User: How does an antibody grip a small patch where charged, polar and greasy side chains sit side by side? The target is an XRE-family helix-turn-helix transcriptional regulator from Eubacteriales, and the binder is an antibody Fv.

Target sequence: MLGEQIKTLRLIRNLSQIELAKYLGVSKQSVSNWENNNIQPSVDLLVKIACYFGCSTDFLLELDNTRHVIEVTNLTAQQISHIQQLVKDFESLNQQLNTQDKVL

Starting binder: VH: QVQLVQSGAEVKKPGSSVKVSCKASGGTLNDYMVSWVRQAPGQGLEWMGGIHPIFGLANYAQKFQGRVTITADESTSTAYMELSSLRSEDTAVYYCARQGDDHNSLAFWGQGTLVTVSS VL: DIVMTQSPDSLAVSLGERATINCKSSQSLLRSPININYLAWYQQKPGQPPKLLIYWASNRESGVPDRFSGSGSGTDFTLTISSLQAEDVAVYYCQQDYGLPYTFGQGTKVEIK

Advisor: It has to bury the greasy groups while finding partners for the polar ones that lose their water. Here the target presents Lys7, Thr8, Leu11 and Ile12 on one helix, Asn14, Leu15 and Ser16 in a loop, then Ile18, Glu19, Lys22, Tyr23 and Lys28 on the helices beyond.

All structures and outcomes here are computed, with nothing measured in a lab. Binder residues are marked heavy or light and numbered sequentially along each chain; unmarked residues are the target's. The parent is the best design so far.

User: Take light R31M with light I36Y, both in CDR-L1. Light Arg31 grazes Tyr23, and light Ile36 rests against Lys22. What happens?

Advisor: The variant scores far below the parent. It has no reliable pose, so there are no new contacts to read. Losing a charge or crowding Lys22 with a ring could each be responsible.

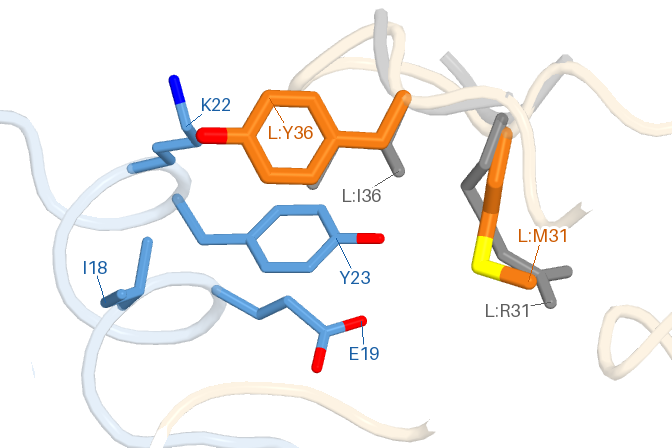
Light I36Y and light R31M overlaid on the parent's pose near target Glu19, Lys22 and Tyr23, with old side chains gray, new ones orange and target residues blue. The close-ups each come from a single predicted structure, whose polar contacts are dashed; the text goes by what most predictions agree on, which may be fewer bonds.

User: What about heavy F55L and light P33E? Heavy Phe55, in CDR-H2, lies on Thr8, Leu11 and Ile12, while light Pro33 leans on Tyr23.

Advisor: This pair is predicted to be advantageous, and both mutations are carried forward. Each new residue touches the same partners as the old one. Leucine may fit the largely nonpolar helix face more comfortably, or glutamate may suit the region near Lys22, though no new salt bridge appears. The contacts don't reveal which matters.

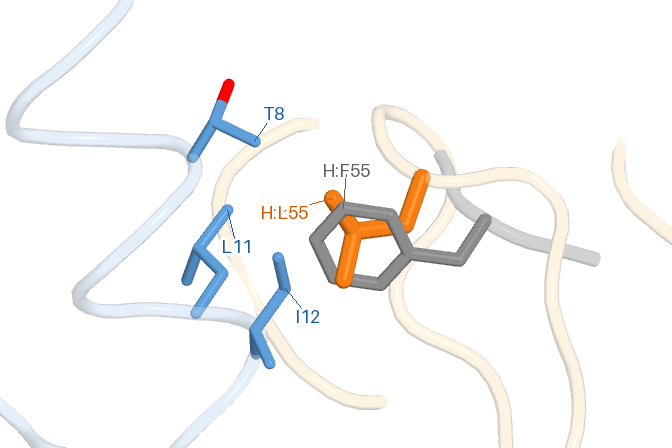
Heavy F55L beside target Thr8, Leu11 and Ile12.

User: Light Trp56 in CDR-L2 covers Ile18 and Glu19, and light Tyr102 in CDR-L3 hydrogen-bonds to Asn14. How do light W56N and light Y102T fare?

Advisor: Computed binding goes down sharply. Neither new residue keeps a steady hold on the target. Heavy Asp102 also loses its backbone hydrogen bond to Ser16, and light Ile36 leaves Lys22. The smaller side chains probably cannot reach, loosening their neighbors too.

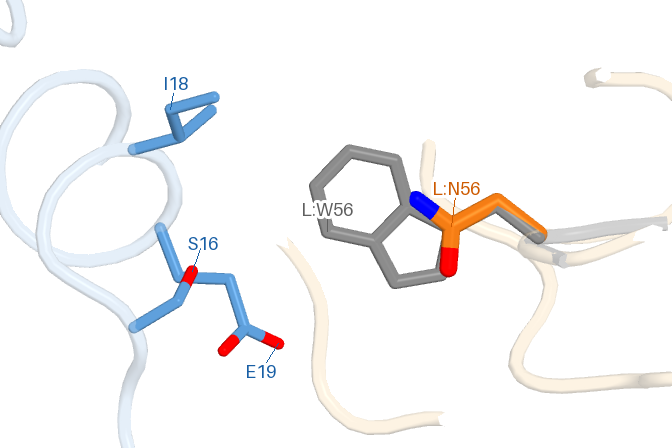
Light W56N with target Ser16, Ile18 and Glu19.

User: Consider heavy L55Y with heavy D102I. Heavy Leu55 sits on Thr8, Leu11 and Ile12. Heavy Asp102, in CDR-H3, has that bond to Ser16, touches Ile18 and forms a salt bridge with Lys28.

Advisor: The prediction puts this variant far behind, without a trustworthy pose. Isoleucine cannot pair with the charge of Lys28, and tyrosine brings bulk and a hydroxyl to a greasy patch. Either could be costly.

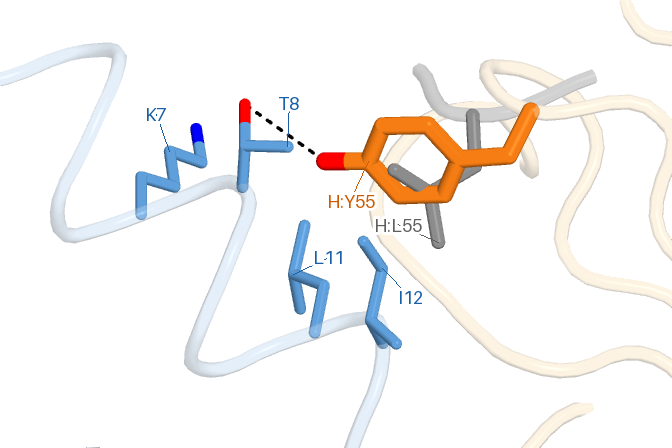
Heavy L55Y next to target Lys7, Thr8, Leu11 and Ile12.

User: And heavy D102F with light I34L? The aspartate pairs with Lys28, and light Ile34 nestles among Glu19, Lys22 and Tyr23.

Advisor: Together they are predicted to be strongly deleterious, and no convincing complex emerges. Swapping isoleucine for leucine only moves a branch, so the missing acid is the likelier cause, although this variant doesn't isolate it.

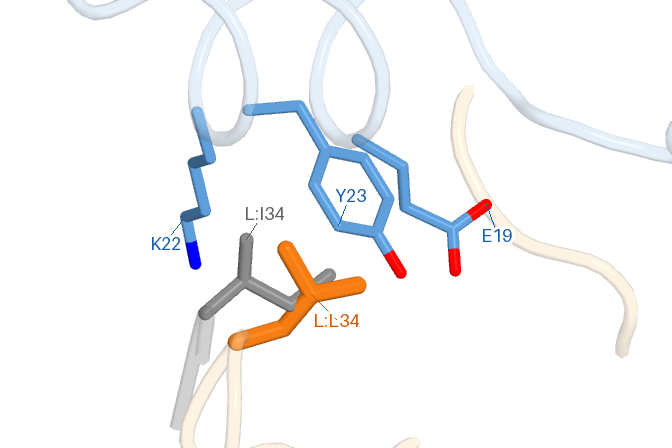
Light I34L among target Glu19, Lys22 and Tyr23.

User: Heavy Asp31 in CDR-H1 forms a salt bridge with Lys7, and light Arg31 just brushes Tyr23. What do heavy D31G and light R31W do?

Advisor: They score well below the parent, leaving the binder's placement uncertain. Glycine offers Lys7 no counter-charge and makes the loop more flexible. But both variants that replace light Arg31 fall steeply, so it may matter more than its faint contact suggests.

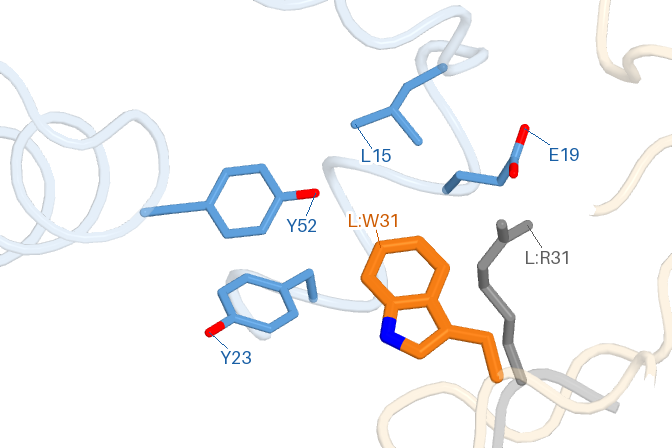
Light R31W near target Leu15, Glu19, Tyr23 and Tyr52.

User: How about heavy N104H with light I34Y? Heavy Asn104 in CDR-H3 hydrogen-bonds to the backbone of Asn14, and light Ile34 touches Glu19, Lys22 and Tyr23.

Advisor: This variant comes out behind in the prediction. Heavy His104 keeps the backbone bond, adds one to Glu19, and presses against Asn14, Leu15 and Glu19. Light Tyr34 trades Lys22 for Leu15 and hydrogen-bonds to the target's Tyr52, while heavy Asp102 sits closer against Lys28.

However, light Tyr102 loses its bond to Asn14, heavy His52 leaves Leu11, and light Glu33 leaves Tyr23. The larger rings seem to gain contacts by displacing existing ones.

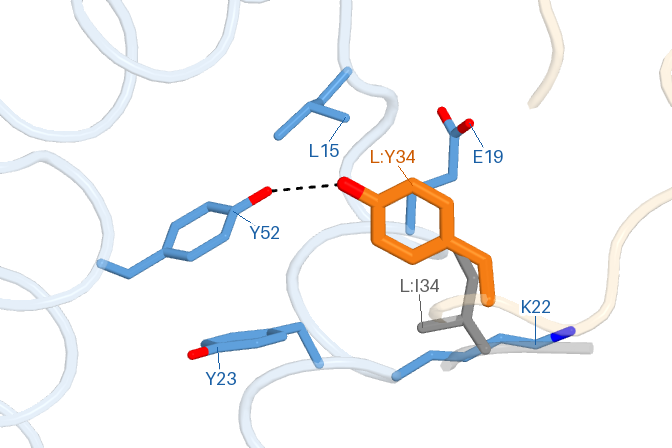
Light I34Y with target Leu15, Glu19, Lys22, Tyr23 and Tyr52.

User: Heavy His52 in CDR-H2 touches Leu11 and hydrogen-bonds to Asn14, while heavy His103 in CDR-H3 skims Ser16. What follows from heavy H52Y and heavy H103Y?

Advisor: Computed binding goes up, and this variant becomes the parent. Heavy Tyr52 retains both interactions and now also lies against Asn14. Heavy Tyr103 still only skims Ser16, and light Trp56 comes away from Ile18 and Glu19. A broader ring that can still hydrogen-bond plausibly suits the junction of Leu11 and Asn14, but the credit belongs to the pair.

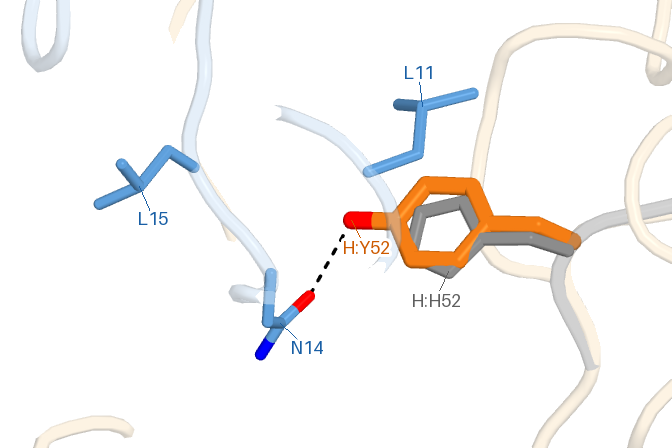
Heavy H52Y beside target Leu11, Asn14 and Leu15.

User: From there, what about heavy Y52W and heavy L55V? The tyrosine contacts Leu11 and bonds to Asn14, and the leucine spans Thr8, Leu11 and Ile12.

Advisor: The combination is predicted to be very damaging. Heavy Trp52 still covers Leu11 and Asn14 but makes no hydrogen bond, and heavy Val55 reaches only Thr8. Valine appears too short for this patch, and tryptophan's donor may be poorly placed.

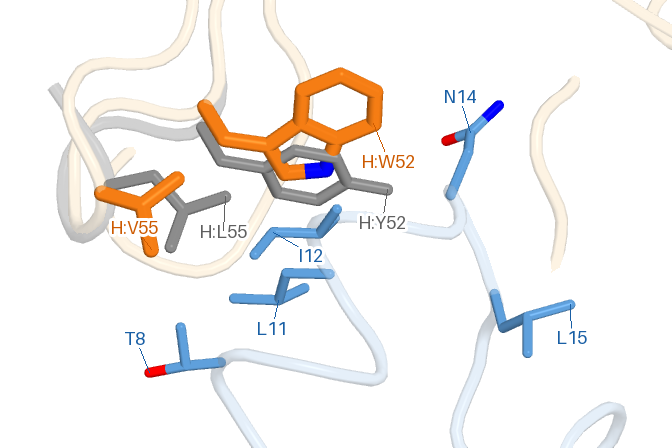
Heavy Y52W and heavy L55V with target Thr8, Leu11, Ile12, Asn14 and Leu15.

User: Suppose heavy Y52E is paired with light L100Y. Heavy Tyr52 engages Leu11 and Asn14, and light Leu100 in CDR-L3 is at the fringe of Asn14.

Advisor: That scores far below the parent. Heavy Glu52 hardly meets either partner, and light Tyr100 remains peripheral. Heavy Asn104 loses its bond to Asn14, heavy Leu55 leaves Thr8, and heavy Asp31 sits less snugly against Lys7. A carboxylate is probably a poor substitute for a ring beside nonpolar Leu11.

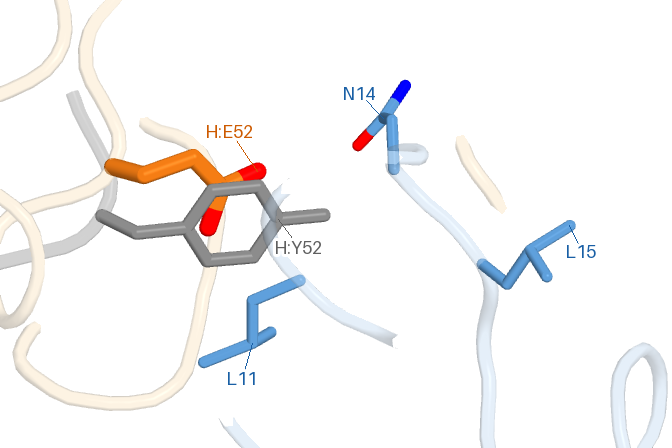
Heavy Y52E near target Leu11, Asn14 and Leu15.

User: What of heavy D31M with heavy L55F? Heavy Asp31 pairs with Lys7, and heavy Leu55 covers Thr8, Leu11 and Ile12.

Advisor: Computed binding drops steeply, with no dependable pose. Phenylalanine sat on this patch in the starting design, which points toward the lost salt bridge. It could, however, fit less well now that heavy Tyr52 is nearby.

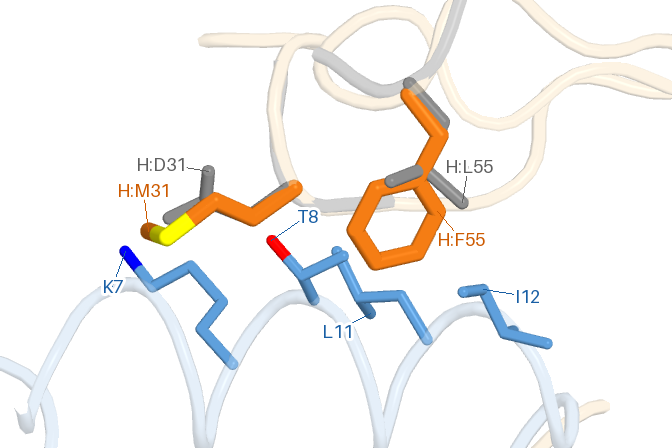
Heavy L55F and heavy D31M overlaid on the parent's pose, with target Lys7, Thr8, Leu11 and Ile12.

User: Heavy Tyr52 and light Tyr102 both hydrogen-bond to Asn14, and the former also touches Leu11. How do heavy Y52L and light Y102L compare?

Advisor: They come out behind the parent in the prediction. Heavy Leu52 keeps only Leu11, and light Leu102 has no stable contact. Light Trp56 regains Glu19, while heavy Leu55 slips off Thr8. Leucine cannot hydrogen-bond through its side chain, which likely leaves Asn14 short of partners. The drop is milder than with tryptophan or glutamate at heavy 52, but the accompanying mutations differ.

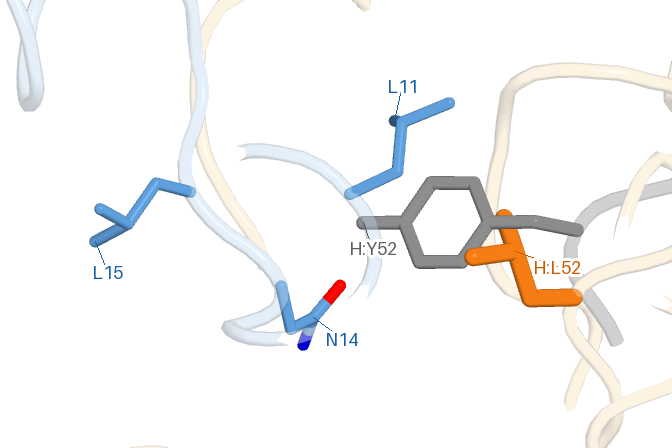
Heavy Y52L with target Leu11, Asn14 and Leu15.

User: Take heavy I54W and heavy D102Y. Heavy Ile54 in CDR-H2 lightly touches Lys7 and Leu11, and heavy Asp102 engages Ser16, Ile18 and Lys28.

Advisor: This is predicted to be highly deleterious, and the binder finds no settled position. Tyrosine is polar but cannot replace the charge facing Lys28. Tryptophan may also be too bulky beside the helix.

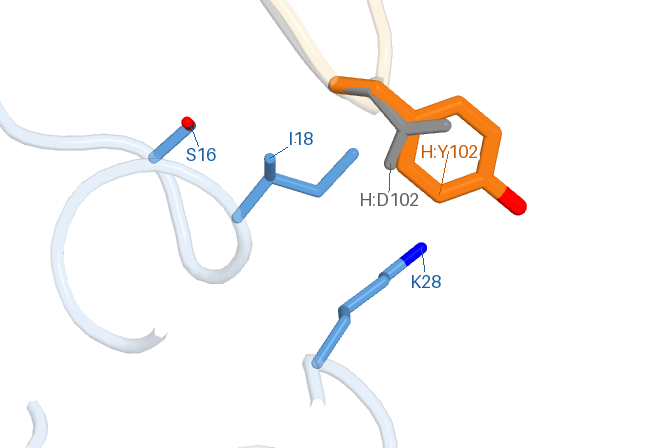
Heavy D102Y overlaid on the parent's pose, with target Ser16, Ile18 and Lys28.

User: And heavy M33H with heavy N104Y? Heavy Met33 in CDR-H1 now only grazes Asn14, whose backbone bonds to heavy Asn104.

Advisor: The variant falls far behind in the prediction. Heavy His33 stays marginal, while heavy Tyr104 lies against Asn14 and Leu15 and hydrogen-bonds to both backbones. Light Trp56 regains Ile18. These gains don't explain the decline. Both rings tried at heavy 104 accompany a drop, so crowding is possible, as is a cost from replacing the methionine.

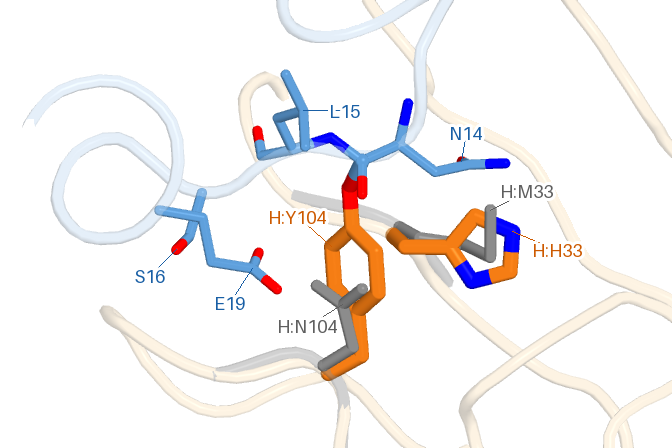
Heavy N104Y and heavy M33H near target Asn14, Leu15, Ser16 and Glu19.

User: Light Tyr38 in CDR-L1 rests on Glu19 and hydrogen-bonds to it, and light Tyr102 bonds to Asn14. What about light Y38W and light Y102R?

Advisor: They are predicted to be severely damaging. Light Trp38 touches Leu15 and Glu19 without the hydrogen bond, and light Arg102 scarcely reaches Asn14. Light Trp56 now contacts and bonds to Glu19, but heavy Leu55 loses Ile12. The two hydroxyls seem to be positioned in a way that other donors don't reproduce.

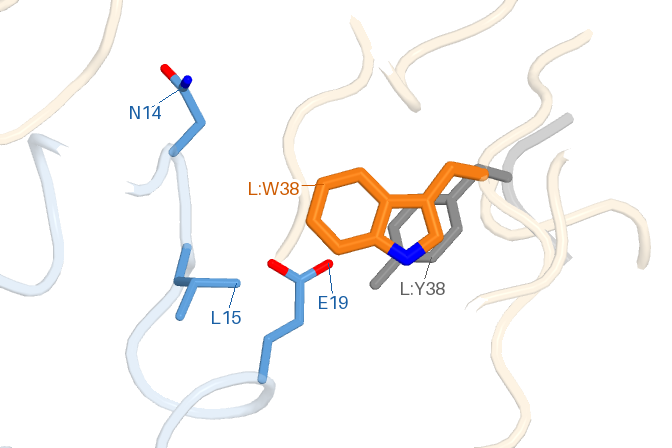
Light Y38W beside target Asn14, Leu15 and Glu19.

User: What happens with heavy D102K and light I36R? Heavy Asp102 pairs with Lys28, and light Ile36 lies against Lys22.

Advisor: Computed binding goes down a long way, and no credible pose remains. Each mutation puts a positive charge near a target lysine, so repulsion is a reasonable inference.

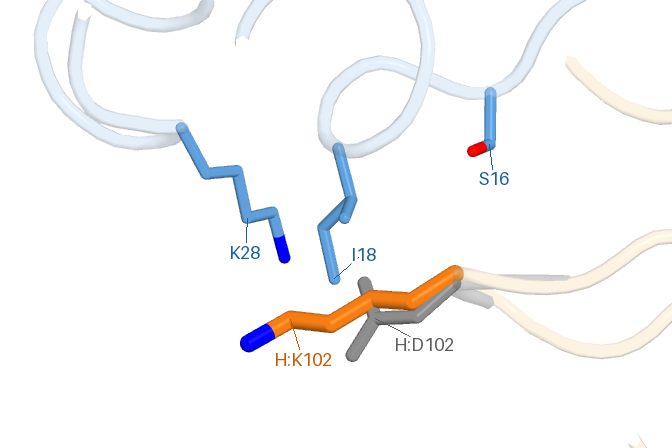
Heavy D102K overlaid on the parent's pose, with target Ser16, Ile18 and Lys28.

User: Which design is best overall, and what does this target want?

Advisor: The best carries heavy H52Y, heavy F55L, heavy H103Y and light P33E. It scores far above the start, though its predicted interface is only moderately confident.

Final binder: VH: QVQLVQSGAEVKKPGSSVKVSCKASGGTLNDYMVSWVRQAPGQGLEWMGGIYPILGLANYAQKFQGRVTITADESTSTAYMELSSLRSEDTAVYYCARQGDDYNSLAFWGQGTLVTVSS VL: DIVMTQSPDSLAVSLGERATINCKSSQSLLRSEININYLAWYQQKPGQPPKLLIYWASNRESGVPDRFSGSGSGTDFTLTISSLQAEDVAVYYCQQDYGLPYTFGQGTKVEIK

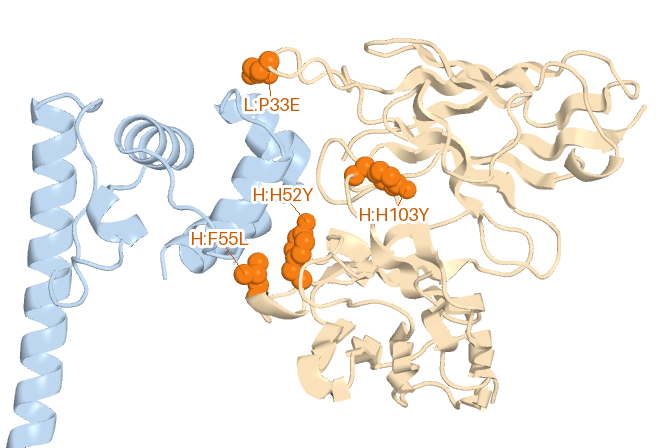
The whole final complex, with the target pale blue, the binder pale orange and side chains that differ from the start as orange spheres.

Because the mutations come in pairs, each position's preference is an inference. The predictions favor aspartates at heavy 31 and heavy 102, facing Lys7 and Lys28. They favor hydrogen bonds around Asn14 from heavy Tyr52, light Tyr102 and a compact heavy Asn104, with light Tyr38 bonding to Glu19. Medium aliphatic side chains suit the flanks: heavy Leu55 on Thr8, Leu11 and Ile12, and light Ile34 and light Ile36 by Lys22. The best design also has light Glu33 against Tyr23 and keeps light Arg31.

The predictions argue against removing either aspartate, aiming positive charge at the lysines, shortening heavy 55 or giving up the tyrosine hydroxyls. They also discourage enlarging heavy 104 or light 34 merely to touch more of the target.